# Nanobody substitutions at the ClpS interface

The target is the bacterial ATP-dependent Clp protease adaptor protein ClpS.

Target sequence: MSTREKTSEDLLVDEKLVSQKEIVLYNDDVNTFDHVIETLIYACEHTPEQAEQCSLIVHYNGKCTVKTGPYNDLKPRCTMLLDAGLNAEII

Starting nanobody, numbered sequentially along the chain: QLQLVESGGGLVQAGGSMRLSCAASRNIRLIRMGWHRQAPGKQRELVAKIFGEWLKYADSVKGRFTISRDNTKNTVYLQMNSLKVEDTAVYYCAAFDMRLRREYWGQGTQVTVSS

This is the structural model for those sequences.
């Protein structure tokens, strides 16, 4: 039976994971489902299924986390969403 | 600059099949491609569109038409089966560049379905 030890190098990797941020997409009355879906595929690299599911969650629940990761990765993606007229932010 | 050249249109009997092609002048990886049609006296309407693996069809063509793409040839296809007289129209290839948010249109190709 093997066990896994956590070293200081593992903690440095975990710091990168702890620094993860989220892009949250909020509902609006302006954009069509198709536009939201296509933009999520482009900006967040969703599969069609992910984008469709997220668009429904946003519609019914008011918001959906659409991507997680380090800020440097999320910033350009969130900018793409905002440029497309969607209501998104990094938290 | 994105140029679109349609081909494959013409005359076909009802119940027949036809394949339209749209060759793009550059890479279409980040381009939403689609087909629209305009029948005499009607407004142009979406027939089908494709972006990556995302596909959408007009209700009137579901089950009969198939859109596909070949990124190595920068070409999009519309396979039209079980054609009806109502499918008679000028068919236009359309592209939307997702990065630049620009729209491009081909010149159109006539499809005529005879009974």
């Amino acid at each position: 039976m093997s066990t896994r030890e956590k070293t200081s190098e593992d903690l440095l990797v975990d710091e990168k994971l702890v620094s993860q941020k989220e892009i949250v997409l909020y509902n609006d009355d302006v954009n069509t489902f198709d536009h939201v879906i296509e933009t999520l595929i482009y900006a967040c690299e969703h599969t069609p299924e992910q984008a469709e599911q997220c668009s429904l969650i946003v519609h019914y629940n008011g918001k959906c986390t659409v991507k997680t990761g380090p800020y440097n990765d999320l910033k350009p993606r969130c900018t793409m969403l905002l440029d497309a007229g969607l209501n998104a932010e990094i938290i | 600059q994105l140029q679109l050249v349609e081909s494959g249109g013409g005359l076909v009997q009802a119940g027949g099949s036809m394949r339209l092609s749209c060759a793009a002048s550059r890479n279409i990886r980040l381009i939403r491609m689609g087909w629209h049609r305009q029948a005499p006296g009607k407004q142009r309407e979406l027939v089908a569109k494709i972006f990556g693996e995302w596909l959408k069809y007009a209700d009137s063509v579901k089950g009969r038409f198939t859109i596909s793409r070949d990124n190595t040839k920068n070409t999009v296809y519309l396979q039209m089966n079980s054609l009806k007289v109502e499918d008679t129209a000028v068919y236009y290839c359309a592209a939307f560049d997702m990065r630049l948010r620009r729209e491009y249109w081909g010149q159109g190709t006539q499809v005529t379905v005879s009974s």

All structures here are computed, and every statement about binding is a prediction drawn from those models, with nothing measured.

## The binder's CDR loops

What does I31P do in CDR1? The variant ranks lower than the starting design, which remains the template, the best design so far and the one each step builds on. The binder's Ile31 has no consistent contact with ClpS, yet with Pro31 the nanobody cannot be placed on the target with confidence. Proline restricts the backbone and removes an amide hydrogen, so it may distort the loop that presents the neighboring Leu30 and Arg32.

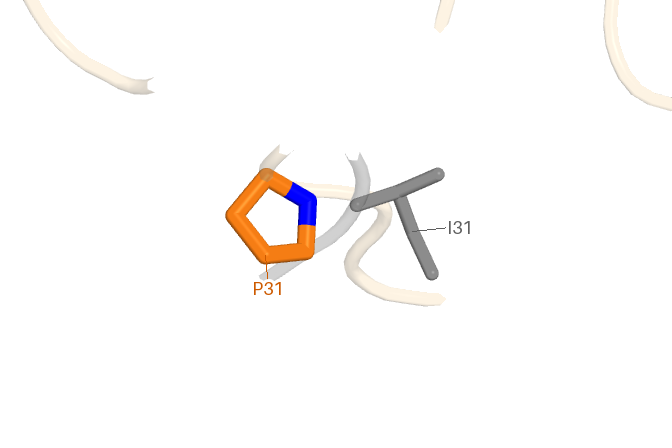
I31P on the template's pose, with the old side chain gray and the new one orange; target residues, blue in close-ups, are too distant to appear here. The close-ups each come from a single predicted structure, whose polar contacts are dashed; the text follows the consensus of the predictions, so the two can differ.

How does R32H fare next door? Predicted binding is reduced. The binder's Arg32 lies against the target's Glu38 and forms a salt bridge with it, whereas the His32 variant has no reliable docking position. Histidine is shorter and mostly uncharged at neutral pH, so it probably supplies neither the reach nor the charge that this glutamate favors.

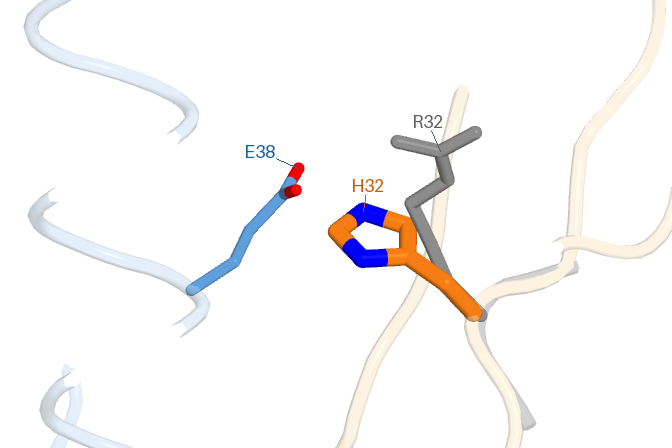
R32H overlaid on the template's pose, beside the target's Glu38.

What happens with E53F in CDR2? It ranks worse, and the template keeps Glu53. That glutamate rests against the target's Pro48 without a salt bridge. Aromatic rings often sit well against proline, but the Phe53 variant yields no dependable model of the complex. The ring may be too bulky for this spot, although the original contact does not establish the cause.

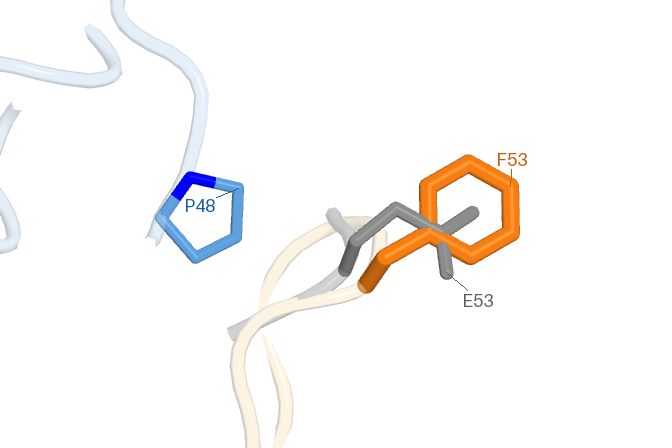
E53F on the template's pose, with the target's Pro48.

Does R99M change anything in CDR3? It makes a poorer predicted binder. The binder's Arg99 only grazes the target's Tyr42, and with methionine the placement of the whole nanobody is uncertain. So light a contact does not explain the result; the charge or polarity of arginine may matter to the loop itself.

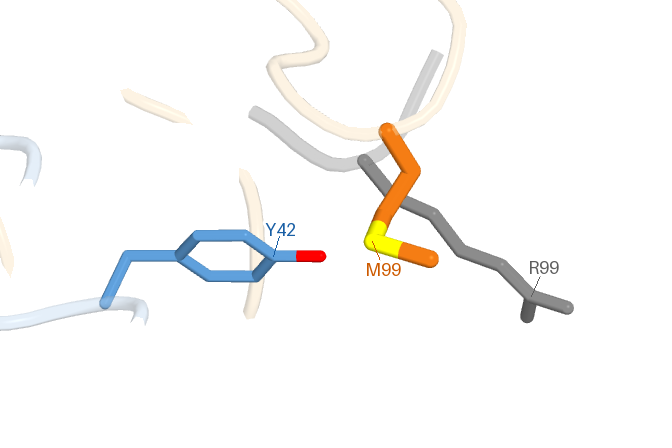
R99M placed on the template's pose, near the target's Tyr42.

## The CDR2 face

What follows when F51T replaces a ring with a small polar side chain? Predicted binding is essentially unchanged, so the template retains Phe51. The phenylalanine lies against the target's Ile41 and Tyr42. Threonine gives up those contacts and instead touches the target's Glu38, forming a hydrogen bond with it. The polar interaction gained appears roughly to offset the hydrophobic packing lost.

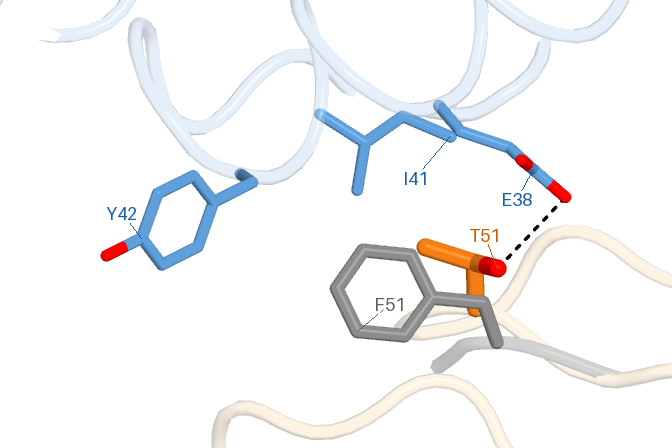
F51T with the target's Glu38, Ile41 and Tyr42.

And F51K, at the same position? This substitution ranks lower. The packing of Phe51 against the target's Ile41 and Tyr42 gives way to a complex too uncertain to read. Lysine could in principle pair with the target's Glu38, but its long, charged side chain may fit poorly beside the hydrophobic patch, especially with the binder's Arg32 and Lys49 already engaging that glutamate.

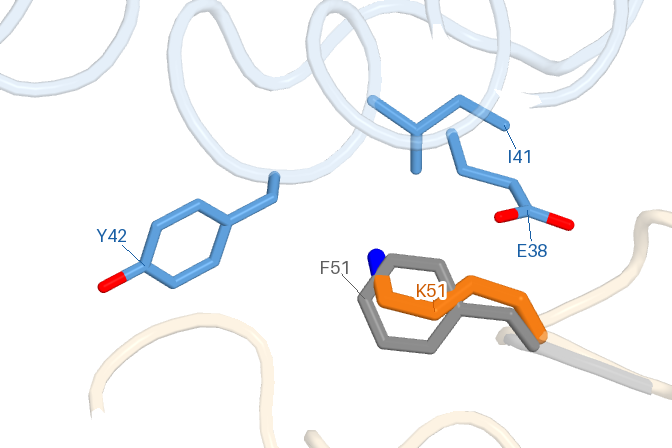
F51K on the template's pose, facing the target's Glu38, Ile41 and Tyr42.

Where does W54R rank? It ranks below the template. The binder's Trp54 spreads across the target's Ile37, Glu38, Ile41 and Pro48, a helical surface with much nonpolar character. No convincing bound arrangement emerges with Arg54. Arginine is also large, but it probably cannot cover the isoleucines and proline as the broad indole ring does.

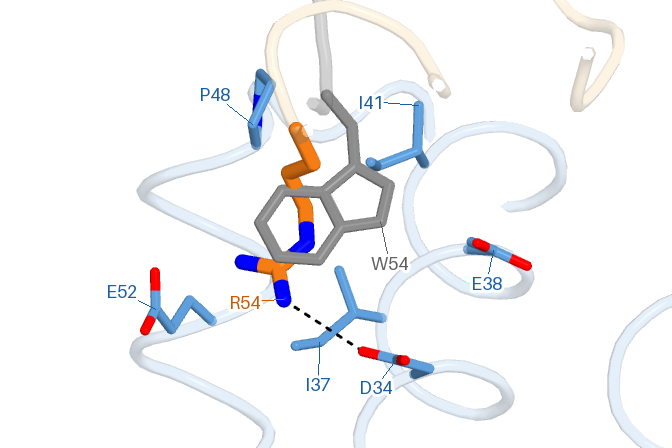
W54R among the target's Asp34, Ile37, Glu38, Ile41, Pro48 and Glu52.

What is the effect of K56H? The result is a poorer predicted binder. In the template, Lys56 lies against the target's Asp34 and makes a salt bridge to it; with histidine, the model does not settle on a binding position. The likely cost is the loss of a positive charge on a flexible arm long enough to meet the aspartate.

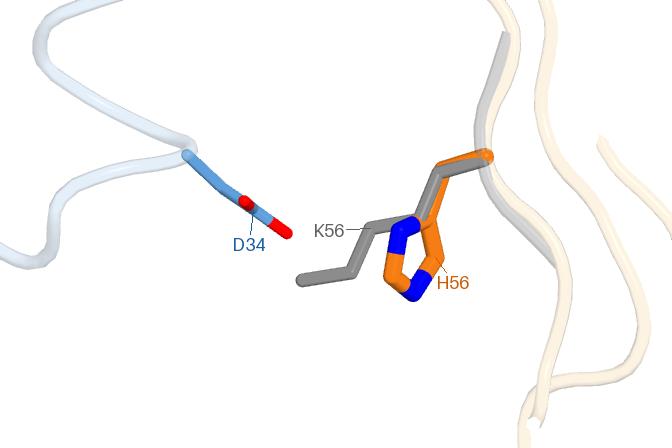
K56H overlaid on the template's pose, with the target's Asp34.

## CDR3 and the base of CDR2

How does the design respond to M98E in CDR3? Predicted binding is reduced. The binder's Met98 nestles against the target's Glu38 and Tyr42, while the Glu98 variant cannot be docked reliably. The substitution brings a negative charge toward an acidic residue and removes a pliable nonpolar partner for the tyrosine, and either could account for the drop.

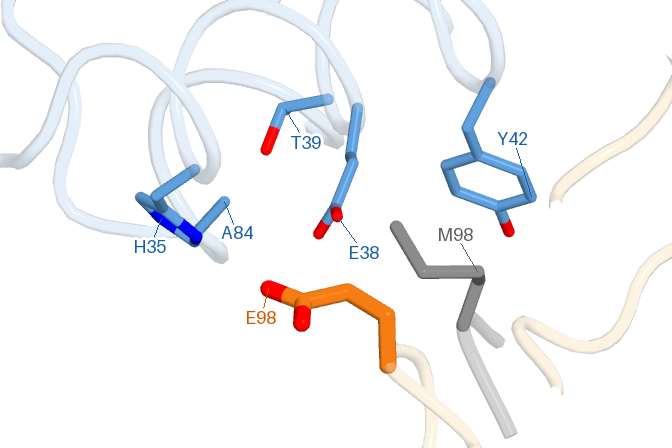
M98E on the template's pose, with the target's His35, Glu38, Thr39, Tyr42 and Ala84.

What about K49R, which exchanges one positive residue for another in CDR2? It ranks worse. The binder's Lys49 forms salt bridges with the target's Asp34 and Glu38, a helical turn apart. Arginine keeps the charge, yet leaves the complex poorly defined. This suggests that geometry matters too: lysine's compact ammonium group may fit between the carboxylates where a wide guanidinium group does not.

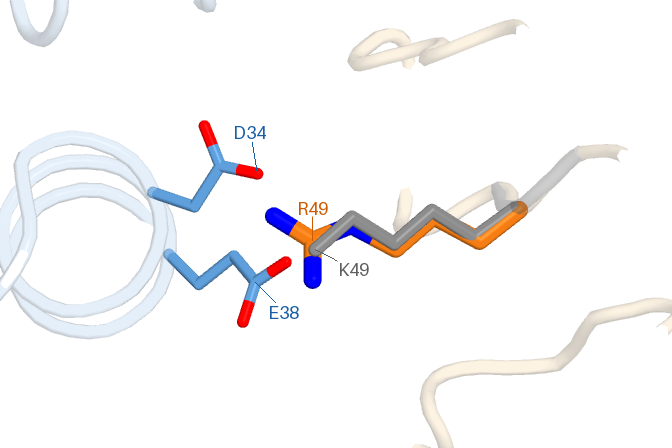
K49R placed on the template's pose, beside the target's Asp34 and Glu38.

What does R101N do further along CDR3? The variant is a poorer predicted binder. The template's Arg101 touches the target's Asp83 and hydrogen-bonds to its backbone. With Asn101, no trustworthy set of contacts can be assigned. Asparagine is much shorter and may simply fail to reach this part of ClpS.

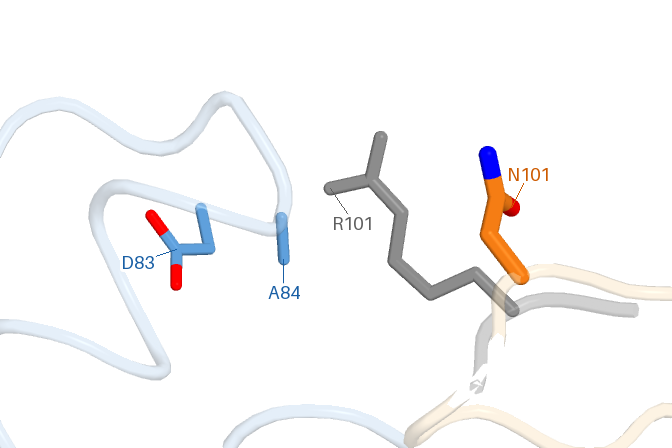
R101N on the template's pose, near the target's Asp83 and Ala84.

Back in CDR2, how does K49Y compare? It ranks lower, leaving the starting design as the template. Tyrosine cannot form the salt bridges that Lys49 makes with the target's Asp34 and Glu38, and the variant has no clear placement. Taken with K49R, this step suggests that the site favors both the charge and the slender shape of lysine.

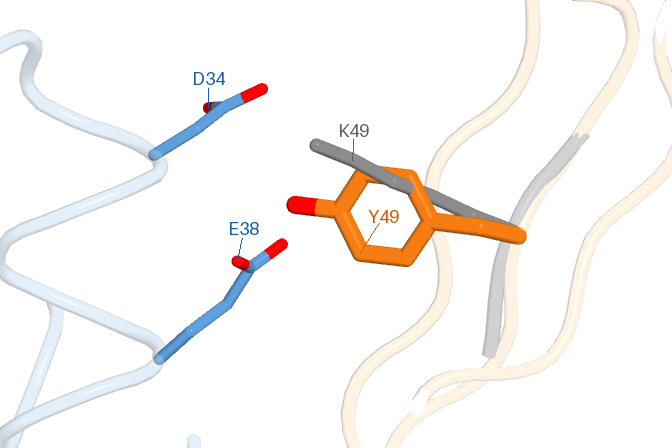
K49Y overlaid on the template's pose, with the target's Asp34 and Glu38.

## The flanking loops and the CDR2 contacts

What comes of R29K in CDR1? Predicted binding is greatly improved, and this variant becomes the template. Neither Arg29 nor Lys29 keeps up a contact with ClpS. Elsewhere, the binder's Arg101 loses its hydrogen bond to the backbone of the target's Asp83 and now rests against Ala84, while the binder's Phe51 also touches the target's Glu38. These changes do not readily explain so large a gain, though an indirect effect on loop shape or seating is possible.

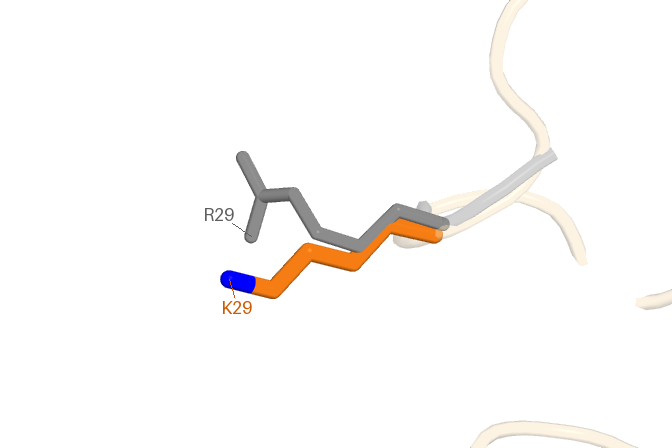
R29K, with no target residue near enough to be drawn.

With Lys29 in place, how does R99F fare? It ranks far worse than the new template. The binder's Arg99 still only brushes the target's Tyr42. A phenylalanine might stack on that ring, but the variant gives no credible bound model. Both nonpolar replacements at binder position 99 rank lower, which points to a role for arginine that its direct contact does not reveal.

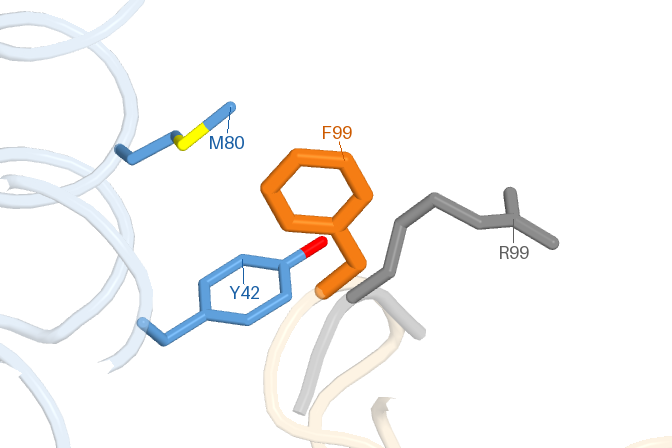
R99F with the target's Tyr42 and Met80.

What difference does the added hydroxyl of F51Y make? Predicted binding is sharply reduced. The template's Phe51 fits against the target's Glu38, Ile41 and Tyr42, whereas the Tyr51 complex is uncertain. Threonine is tolerated here in the starting design, so a hydroxyl as such is unlikely to be the problem. At the tip of a rigid ring, it may crowd the target or be buried without a partner.

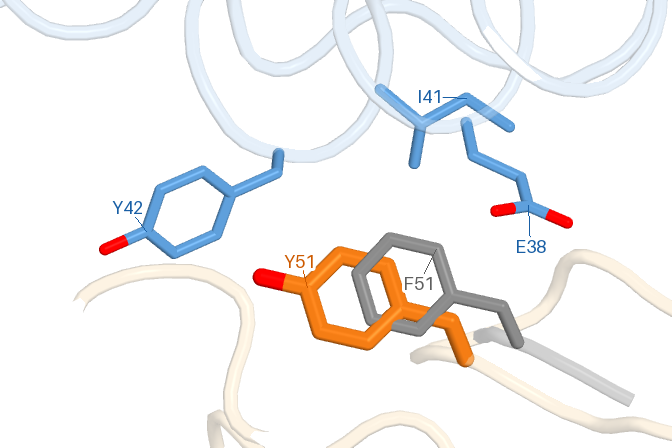
F51Y facing the target's Glu38, Ile41 and Tyr42.

Where does R101Q leave the design? It ranks higher, and Gln101 joins Lys29 in the template. Both the old arginine and the new glutamine lie against the target's Ala84, so this contact needs no positive charge. Glutamine is a methylene longer than asparagine and may reach the surface with less bulk than arginine. That comparison is tentative, because R101N is made on a different template.

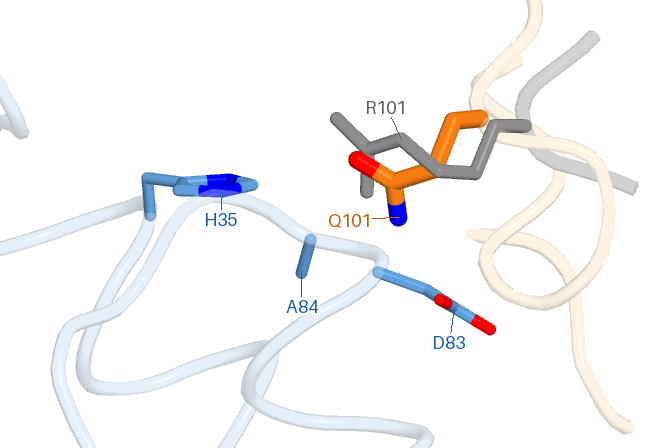
R101Q beside the target's His35, Asp83 and Ala84.

What does L30V do in CDR1? It gives a much poorer predicted binder. The template's Leu30 leans on the target's Tyr42, and with valine the nanobody finds no well-supported position. Valine is still hydrophobic, but it is shorter and branches right next to the backbone, so it may miss the tyrosine or alter the loop's shape.

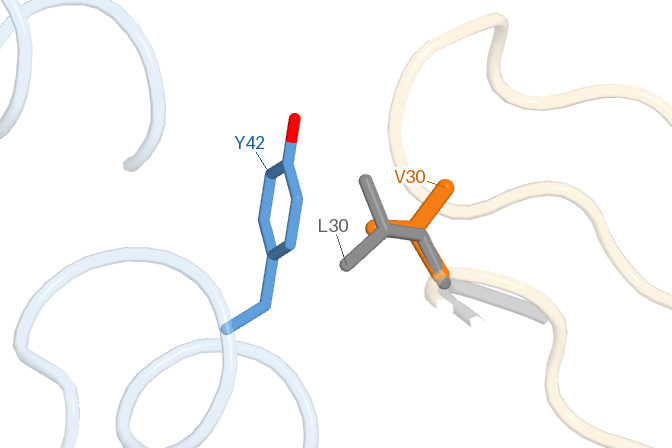
L30V with the target's Tyr42.

How does K56N, a neutral amide in CDR2, compare? It ranks far lower, so Lys56 stays. The lysine's packing and salt bridge with the target's Asp34 are replaced by a model with no dependable contacts. Asparagine, like histidine, is shorter and lacks a full positive charge, which strengthens the inference that this ion pair matters.

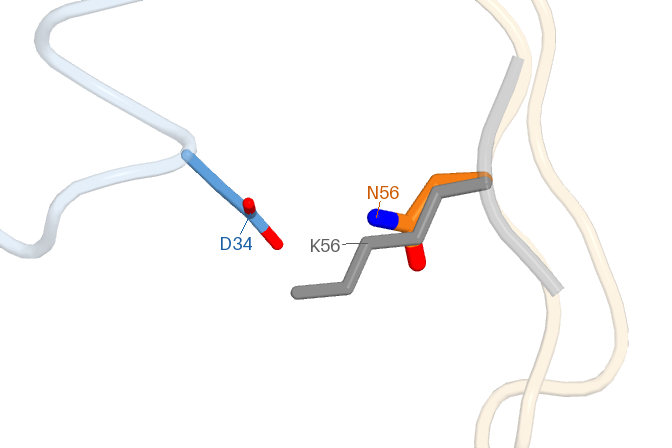
K56N next to the target's Asp34.

What happens when L30N puts that same amide in CDR1? The variant is a better predicted binder and becomes the template. Asn30 lies against the target's Tyr42, as Leu30 does, and no new hydrogen bond from it accounts for the gain. Asparagine and leucine both branch one carbon further out than valine. Shape may therefore count for more than hydrophobicity here, with the amide perhaps better suited to nearby solvent.

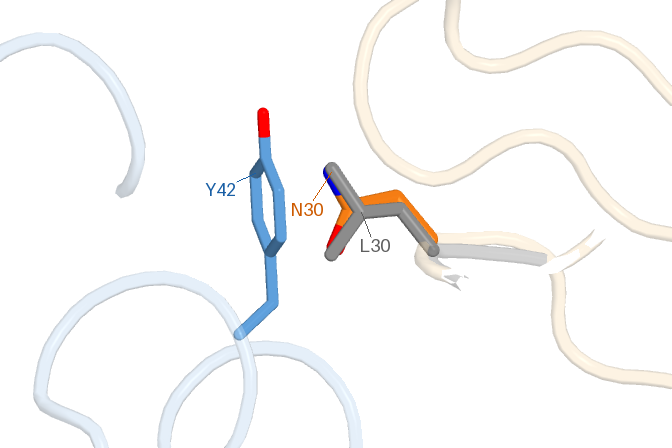
L30N beside the target's Tyr42.

## The whole interface

The best design overall carries R29K+L30N+R101Q. It ranks far higher than the starting nanobody, and its interface is predicted with confidence.

Final sequence: QLQLVESGGGLVQAGGSMRLSCAASRNIKNIRMGWHRQAPGKQRELVAKIFGEWLKYADSVKGRFTISRDNTKNTVYLQMNSLKVEDTAVYYCAAFDMRLQREYWGQGTQVTVSS

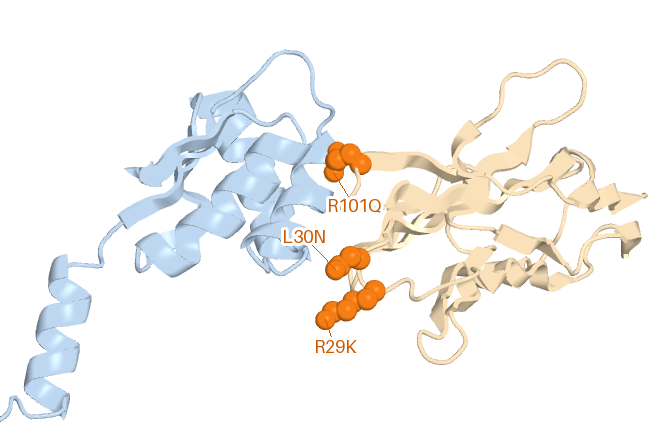
The final complex, with ClpS pale blue, the nanobody pale orange and the side chains of R29K+L30N+R101Q as orange spheres.

The predictions favor a binder that meets the target's acidic Asp34 and Glu38 with long, positive side chains. The binder's Arg32 pairs with Glu38, its Lys56 with Asp34, and its Lys49 with both. Neutral replacements rank lower at each position, and at 49 even arginine does.

Beside these charges, the models favor nonpolar coverage. The binder's Trp54 spans the target's Asp34, Ile37, Glu38, Ile41, Pro48 and Glu52 in the final complex, with a hydrogen bond to Glu52. The binder's Phe51 covers the target's Glu38, Ile41 and Tyr42, and its Met98 meets Glu38, Thr39 and Tyr42. The charged replacements tried at these positions are best avoided, as is tyrosine at 51, although threonine there is tolerated in the starting design.

Around this core, the preferred binder residues are asparagine at 30 against the target's Tyr42, glutamine at 101 against its Ala84, and glutamate at 53 against its Pro48. The predictions disfavor valine at binder position 30, asparagine at 101 and phenylalanine at 53. Binder positions with little or no direct contact count as well: they favor lysine at 29, isoleucine over proline at 31, and arginine over methionine or phenylalanine at 99.